Q: The target is a DUF2584 domain-containing protein from Cyanobacteriota.

Target sequence: MGMPCEVNSILKLKPSQGYPAELTKGVQYQAVKEDYRIIPIDTPILLVDQNWMAYADIIICKLIWQNNQTTVMFEIDRIYNHPFPVK

Starting nanobody, numbered sequentially: DVQLVESGGGLVQPGGSLRLSCAASGRTSSLEMMGWFRQAPGKEREFIGAIRLIGGFLYYALSEKGRFTISRDNSKNTLYLQMNSLRPEDTAVYYCAANESDSIKPKSYAYWGQGTLVTVSS

Backbone model:
């Protein structure tokens, strides 16, 4: 019955999924996650790394659902002076 | 070492399109990122966009507002920059660059081409 999709309220990325080694404002980044996902667009959400640390929040400007993947295009909203764990 | 050779520059009218190519050769296995920069007369070298070679993730400077597209051929030894809706302020020398990290800052790029001139004028 319903279409399979996940609902996410943060964007958690491994390096293999497109987590940038350097977070820079003024750049649009691309990342890919498996499965179709619904993630907030045009509002600040946390970018979370593989160690469950948040160094920045981001704004997602576009989601593309294709080939059972979600491509995410985002930019850095702000970079934290004091990164924090997300759990 | 890695050698980068740009081609495809030239004179084009405002509103026109141009496709730049960058051929990479040599020890390319250590590269993590390839990208495009430009330098207009009297200005600092400016990041345009890049591709992360593993995974194919695309990074773009927001200043271009979607007018430029980066792509790569099947052999992954040639990088392209498709430029559309060209304006006189796009006049610059365009450089291909390669990096062993995913930093977009010019100082992080170890390998640079000689550049190809793009002139946008009526």
């Amino acid at each position: 019955m319903g279409m399979p999709c996940e609902v996410n309220s943060i964007l958690k990325l491994k390096p293999s999924q497109g987590y940038p080694a350097e977070l820079t404002k003024g750049v649009q980044y691309q990342a890919v996650k498996e499965d179709y996902r619904i993630i907030p667009i045009d509002t600040p959400i946390l970018l979370v790394d593989q160690n469950w640390m948040a160094y920045a929040d981001i704004i997602i400007c576009k989601l593309i659902w294709q080939n059972n993947q979600t491509t995410v295009m985002f930019e850095i909203d702000r970079i934290y002076n004091h990164p924090f764990p997300v759990k | 070492d890695v050698q980068l050779v740009e081609s495809g520059g030239g004179l084009v009218q405002p509103g026109g399109s141009l496709r730049l190519s960058c051929a990479a050769s040599g020890r390319t296995s250590s590269l993590e990122m390839m990208g495009w920069f430009r330098q207009a007369p009297g200005k600092e070298r400016e990041f345009i966009g890049a591709i992360r070679l593993i995974g194919g993730f695309l990074y773009y400077a927001l200043s271009e507002k979607g007018r430029f597209t980066i792509s790569r051929d099947n052999s992954k030894n040639t990088l392209y920059l498709q430029m559309n809706s060209l304006r006189p302020e796009d006049t610059a020398v365009y450089y291909c660059a390669a990096n062993e990290s995913d930093s977009i800052k010019p100082k992080s790029y170890a390998y640079w081409g000689q550049g190809t001139l793009v002139t946008v004028s009526s």

A: All structures and binding effects here are model predictions, not experimental findings.

Q: In the binder's CDR2, G56 grazes target Q30, and F57 rests against target S16, Q17, G18, A31 and V32. Is G56Y+F57H likely to strengthen binding?

A: No, it probably weakens it. No reliable pose emerges, and the two changes cannot be judged separately.

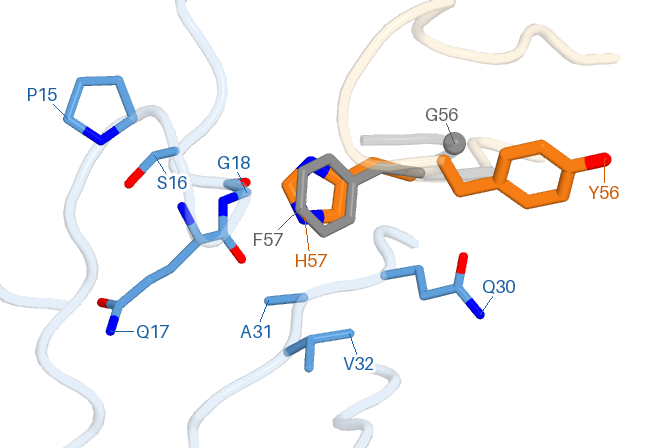
G56Y+F57H overlaid on the earlier pose near target S16, Q30 and V32, with old side chains gray, new ones orange and target residues blue. Throughout, dashed lines are the polar contacts of just the one model drawn; the text counts only contacts that most of the models share.

Q: Binder F57 covers that same patch, while S103 in CDR3 hydrogen-bonds to target E22. What is the impact of F57L+S103Y?

A: Predicted binding increases greatly, making this the working design. L57 contacts target Q30 and A31, and Y103 lies against target A21 and E22. Binder F47 gains contact with target V27 and binder I104 with target E22, while binder D102 loses its packing on target A21. The tyrosine's broad surface may help, though either change could be responsible.

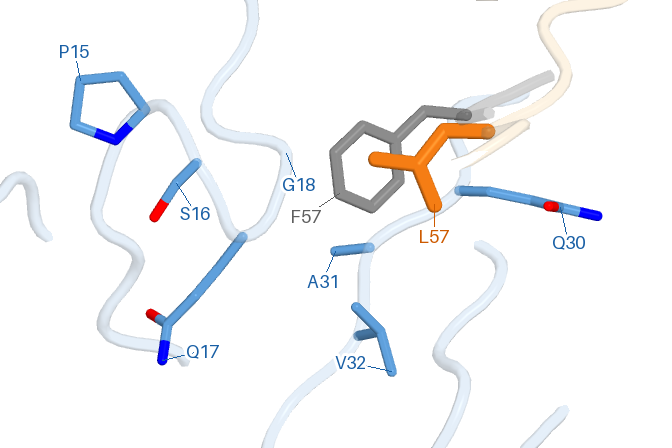
F57L beside target S16, Q30 and A31.

Q: G55 in the binder's CDR2 has no stable contact. Does G55L retain, exceed or fall short of the working design's binding?

A: It is predicted to exceed it and is carried forward. L55 reaches target S16, and the added packing plausibly outweighs a lost hydrogen bond between binder R52 and the target's P15 backbone.

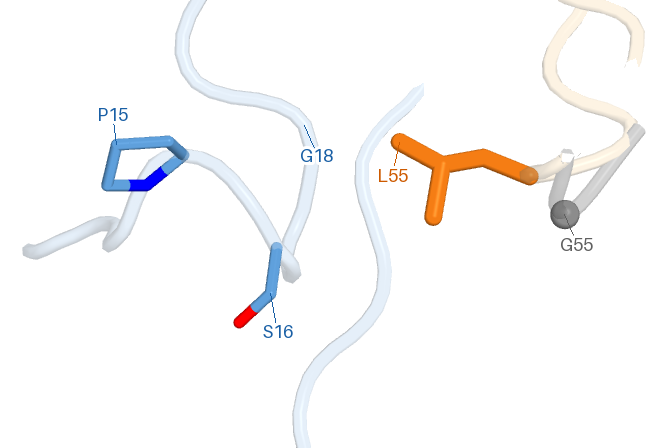
G55L near target P15, S16 and G18.

Q: Binder L57 touches target Q30 and A31, and binder L58 meets Q30 through packing and a backbone hydrogen bond. Is L57S+L58M likely to strengthen binding?

A: No, it probably weakens it greatly. The pose is uncertain, but small, polar serine may give up packing that leucine supplies.

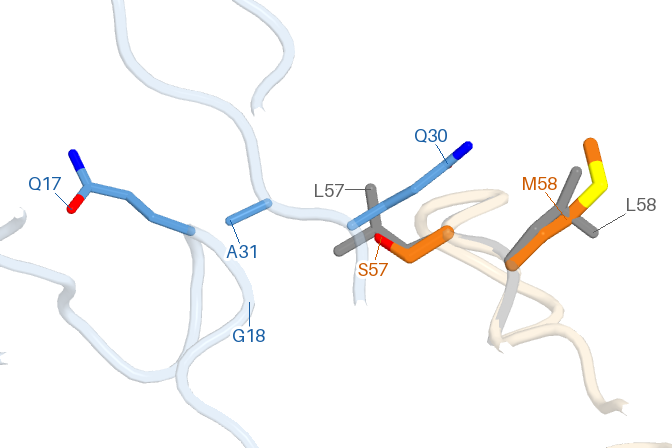
L57S+L58M overlaid on the earlier pose near target Q30 and A31.

Q: Binder Y59, in CDR2, rests on target Y29, and binder Y103 on target A21 and E22. How does Y59R+Y103L affect binding?

A: Predicted strength drops sharply, with no dependable pose. Removing two aromatic rings may cost packing at both sites.

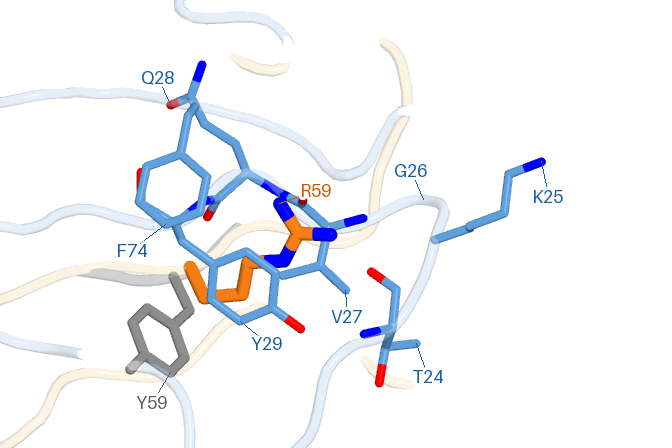
Y59R overlaid on the earlier pose near target V27 and Y29.

Q: Back at binder L57 and L58, which share target Q30, does L57Y+L58N match, beat or trail the working design?

A: It trails far behind in the predictions. Y57 hydrogen-bonds to the target's S16 backbone and touches its Q17, G18, Q30 and V32. N58 keeps the backbone bond to target Q30 but stops packing there. That loss, or burial of the new polar groups, may be the cost.

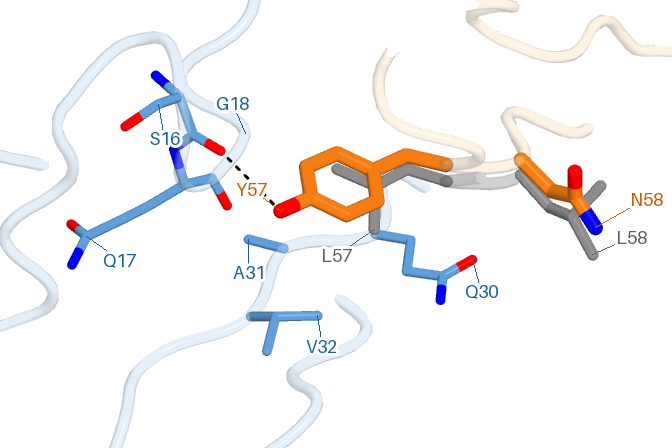
L57Y+L58N beside target S16, Q17, Q30 and V32.

Q: Binder L57 sits on target Q30 and A31, and D102 in CDR3 is now modelled against target A21. Is L57F+D102E likely to strengthen binding?

A: No, it is probably neutral, so the working design stays. F57 adds target Q17, G18 and V32, but E102 only brushes target A21, and binder L55 loses target S16. Since restoring phenylalanine seems tolerated, the earlier gain may owe more to Y103, though no candidate isolates it.

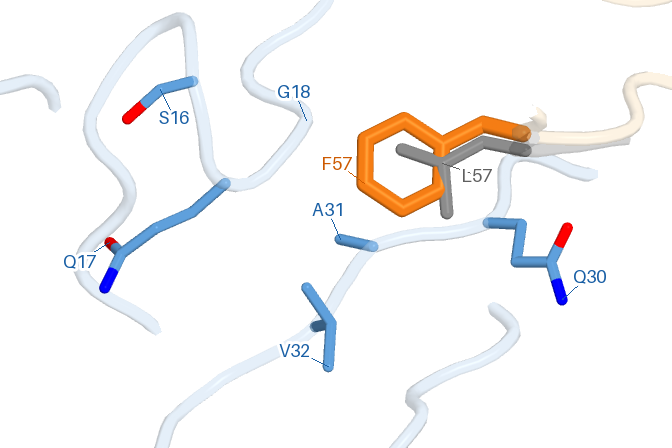
L57F among target Q17, G18, Q30, A31 and V32.

Q: Binder Y59 leans on target Y29. What does Y59F do to binding?

A: Computed binding weakens greatly, and no trustworthy pose remains. Only a hydroxyl is removed, and the contacts do not explain the loss.

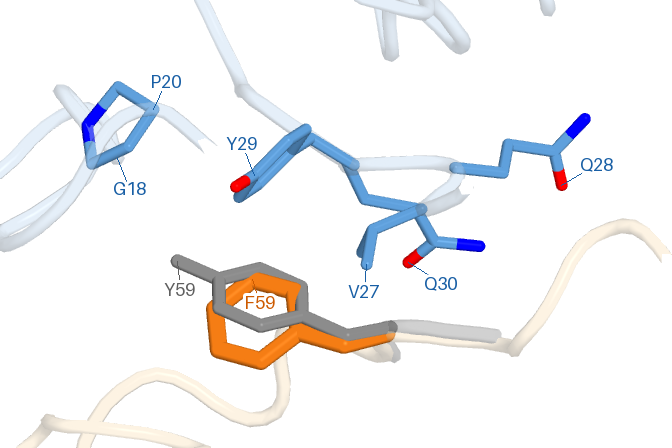
Y59F near target V27 and Y29.

Q: I104 in the binder's CDR3 contacts target E22, T24 and V27, with a backbone hydrogen bond to E22. How does I104K compare with the working design?

A: It is expected to fall far short. K104 finds no lasting contact, and binder K105 loses its packing and salt bridge with target E22. A charged side chain probably suits the surface around target V27 poorly.

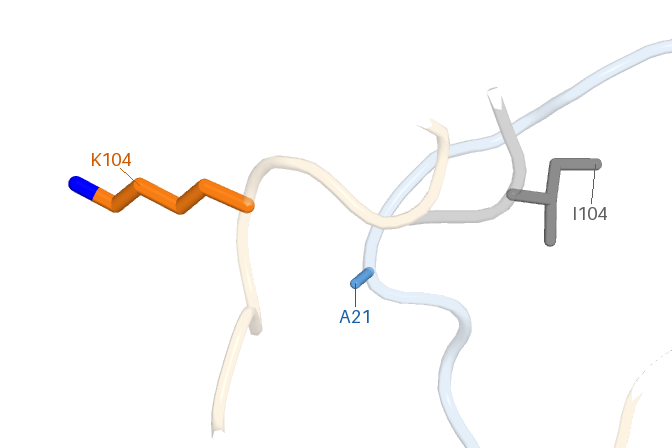
I104K near target A21, with the old binder overlaid on the new pose.

Q: R52 in the binder's CDR2 only skims target P15, G18 and Y19. Is R52Q likely to strengthen binding?

A: No, it probably weakens it substantially. Q52 makes no persistent contact. Arginine's reach or charge may matter more than its light contacts suggest.

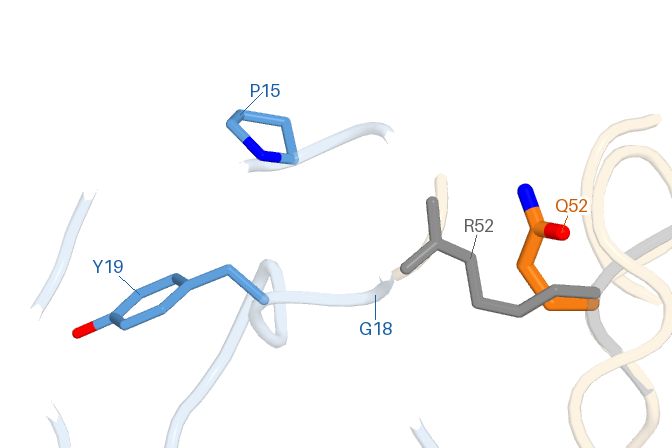
R52Q near target P15, G18 and Y19.

Q: What is the impact of R52M, at that same lightly touching binder position?

A: Predicted binding falls steeply, and the binder cannot be placed with confidence. Methionine is long and flexible but uncharged, so a long chain alone seems insufficient.

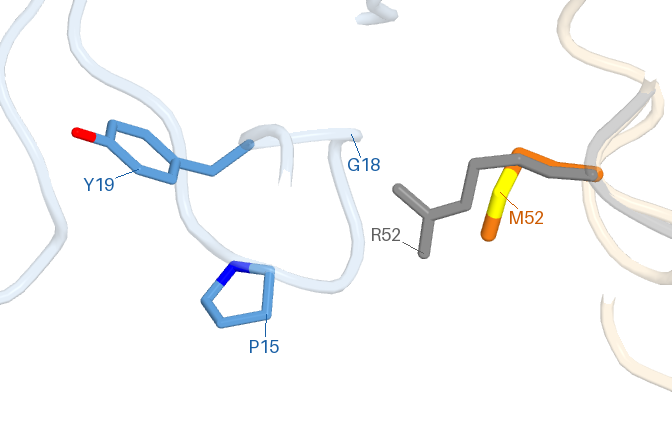
R52M overlaid on the earlier pose near target P15, G18 and Y19.

Q: In the binder's CDR3, D102 contacts target A21, while K107 has no regular partner. Does D102G+K107E retain, exceed or fall short of current binding?

A: It exceeds it in the model, and both changes join the working design. G102 hardly meets target A21 and E107 has no stable contact, but binder I104 gains target Y29. Glycine's flexibility or the charge reversal might let the loop settle differently.

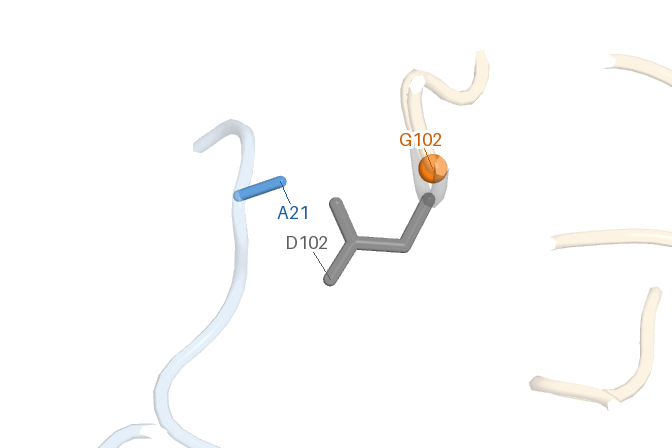
D102G beside target A21.

Q: Binder L55 lies against target S16. Is L55T likely to strengthen binding?

A: No, it probably makes it much weaker. T55 just grazes target S16, although binder L58 gains a backbone-to-backbone hydrogen bond with target Q30. Threonine seems too short to replace leucine's packing.

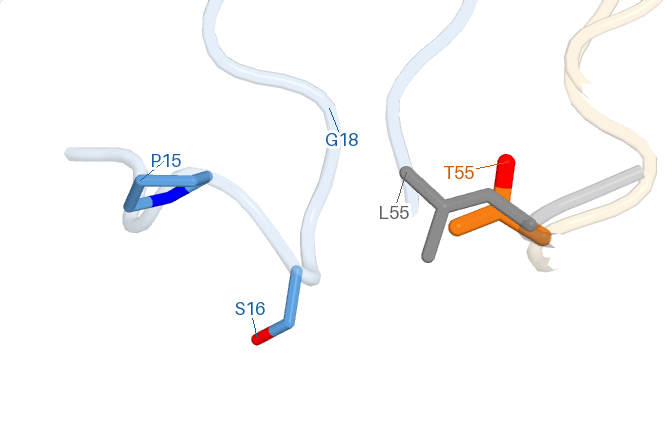
L55T near target P15, S16 and G18.

Q: Binder L55 covers target S16, and binder Y103 covers target A21 and E22. How does the reversion L55G+Y103S affect binding?

A: Modelled strength decreases greatly. G55 loses contact and binder I104 leaves target Y29. S103 hydrogen-bonds to target E22, and binder L58 pairs backbones with target Q30, but these bonds apparently cannot replace the packing.

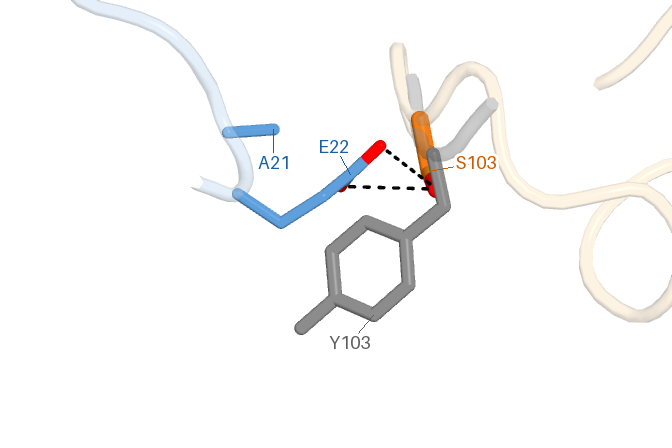
Y103S beside target A21 and E22.

Q: Binder R52 now brushes target G18, Y19, P20 and A21. Does R52S match, beat or trail the working design?

A: It is predicted to trail by a wide margin. S52 holds no steady contact, and binder I104 loses target V27. Arginine may therefore help position CDR3.

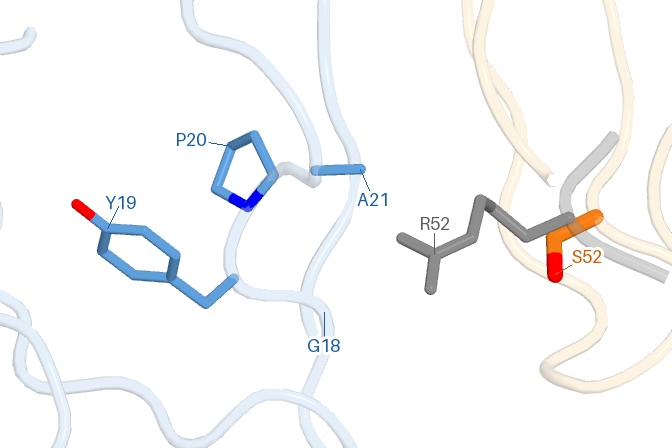
R52S near target G18, Y19, P20 and A21.

Q: Is R52Y, facing that same target stretch, likely to strengthen binding?

A: No, it probably weakens it. Y52 makes no consistent contact, suggesting that bulk does not substitute for arginine's charged, hydrogen-bonding tip.

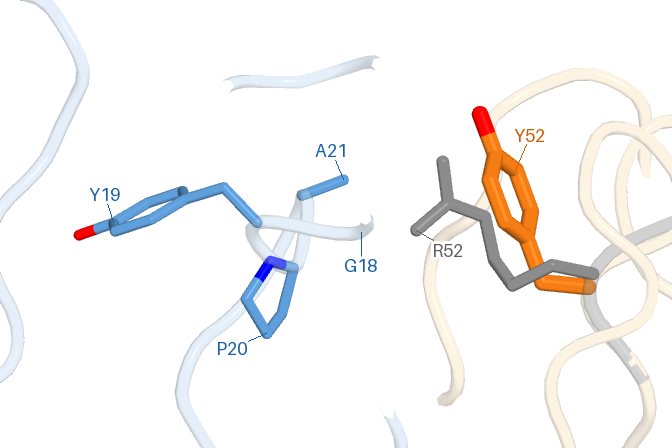
R52Y near target G18, Y19, P20 and A21.

Q: Binder I104 nestles against target V27 and Y29, and its backbone bonds to target E22. What is the impact of I104R?

A: Expected binding drops sharply, without a reliable pose. As with lysine, the likely problem is a charge where nonpolar packing is favored.

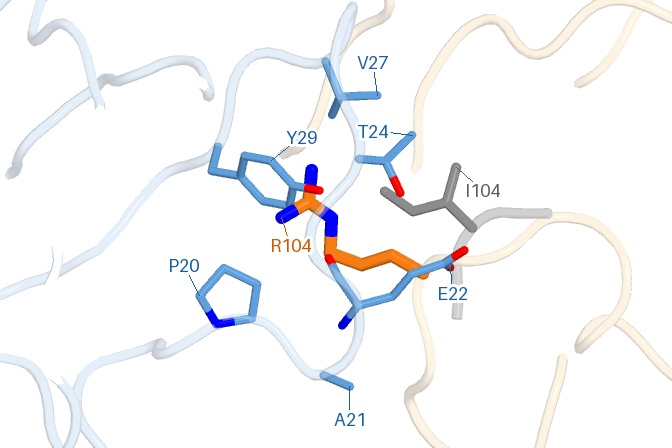
I104R overlaid on the earlier pose near target E22, V27 and Y29.

Q: Binder Y59 contacts target Y29, and K105 in CDR3 scarcely reaches target E22. Does Y59L+K105R retain, exceed or fall short of the working design's binding?

A: It roughly retains predicted binding and is not carried forward. L59 touches target V27 and Y29, and R105 packs against target E22 with a salt bridge. Binder R52 and L58 gain hydrogen bonds to the backbones of target Y19 and Q30, respectively. These gains may offset a cost of losing tyrosine, or leucine may simply fit where phenylalanine does not.

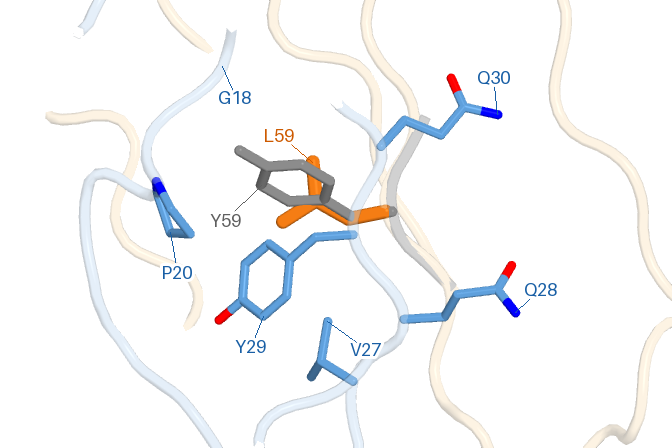
Y59L beside target V27 and Y29.

Q: Which candidate is best overall?

A: The one carrying G55L+F57L+D102G+S103Y+K107E. It is predicted to bind far better than the starting nanobody, with a confidently modelled interface.

Final sequence: DVQLVESGGGLVQPGGSLRLSCAASGRTSSLEMMGWFRQAPGKEREFIGAIRLILGLLYYALSEKGRFTISRDNSKNTLYLQMNSLRPEDTAVYYCAANESGYIKPESYAYWGQGTLVTVSS

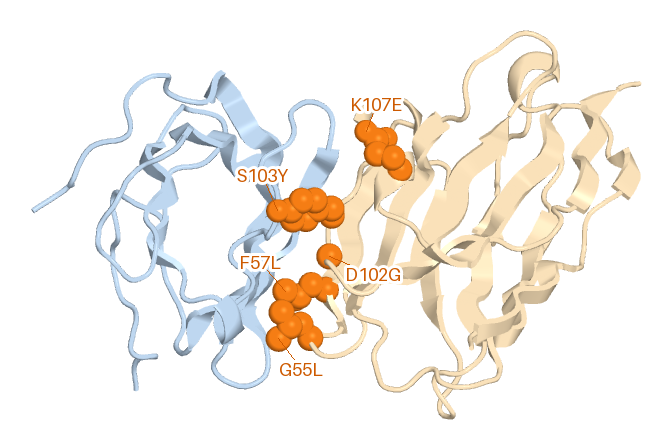
The final complex, with the target pale blue, the binder pale orange and side chains that differ from the start as orange spheres.

Q: What does this target want from a binder?

A: The predictions favor backbone hydrogen bonds along target G26 to Q30, surrounded by side-chain packing. Binder L62, Y60 and L58 bond through their backbones to target G26, Q28 and Q30, respectively. Framework residues add nonpolar cover, with binder F47 on target V27 and binder L62 on target G26, V27, Q28 and E75.

In the binder's CDR2, they favor leucine at 55 to reach target S16, and leucine or possibly phenylalanine at 57 over target Q30 and A31. Tyrosine at 59 suits target Y29, with leucine tolerated alongside K105R. Arginine at 52 outperforms every replacement tried, despite its faint contacts.

In CDR3, they favor tyrosine at 103 against target A21 and E22, hydrophobic isoleucine at 104 against target V27 and Y29, and D102G+K107E as a pair.

They argue against a positive charge at binder position 104, a short residue at 55, phenylalanine at 59, and trading packing for an extra hydrogen bond.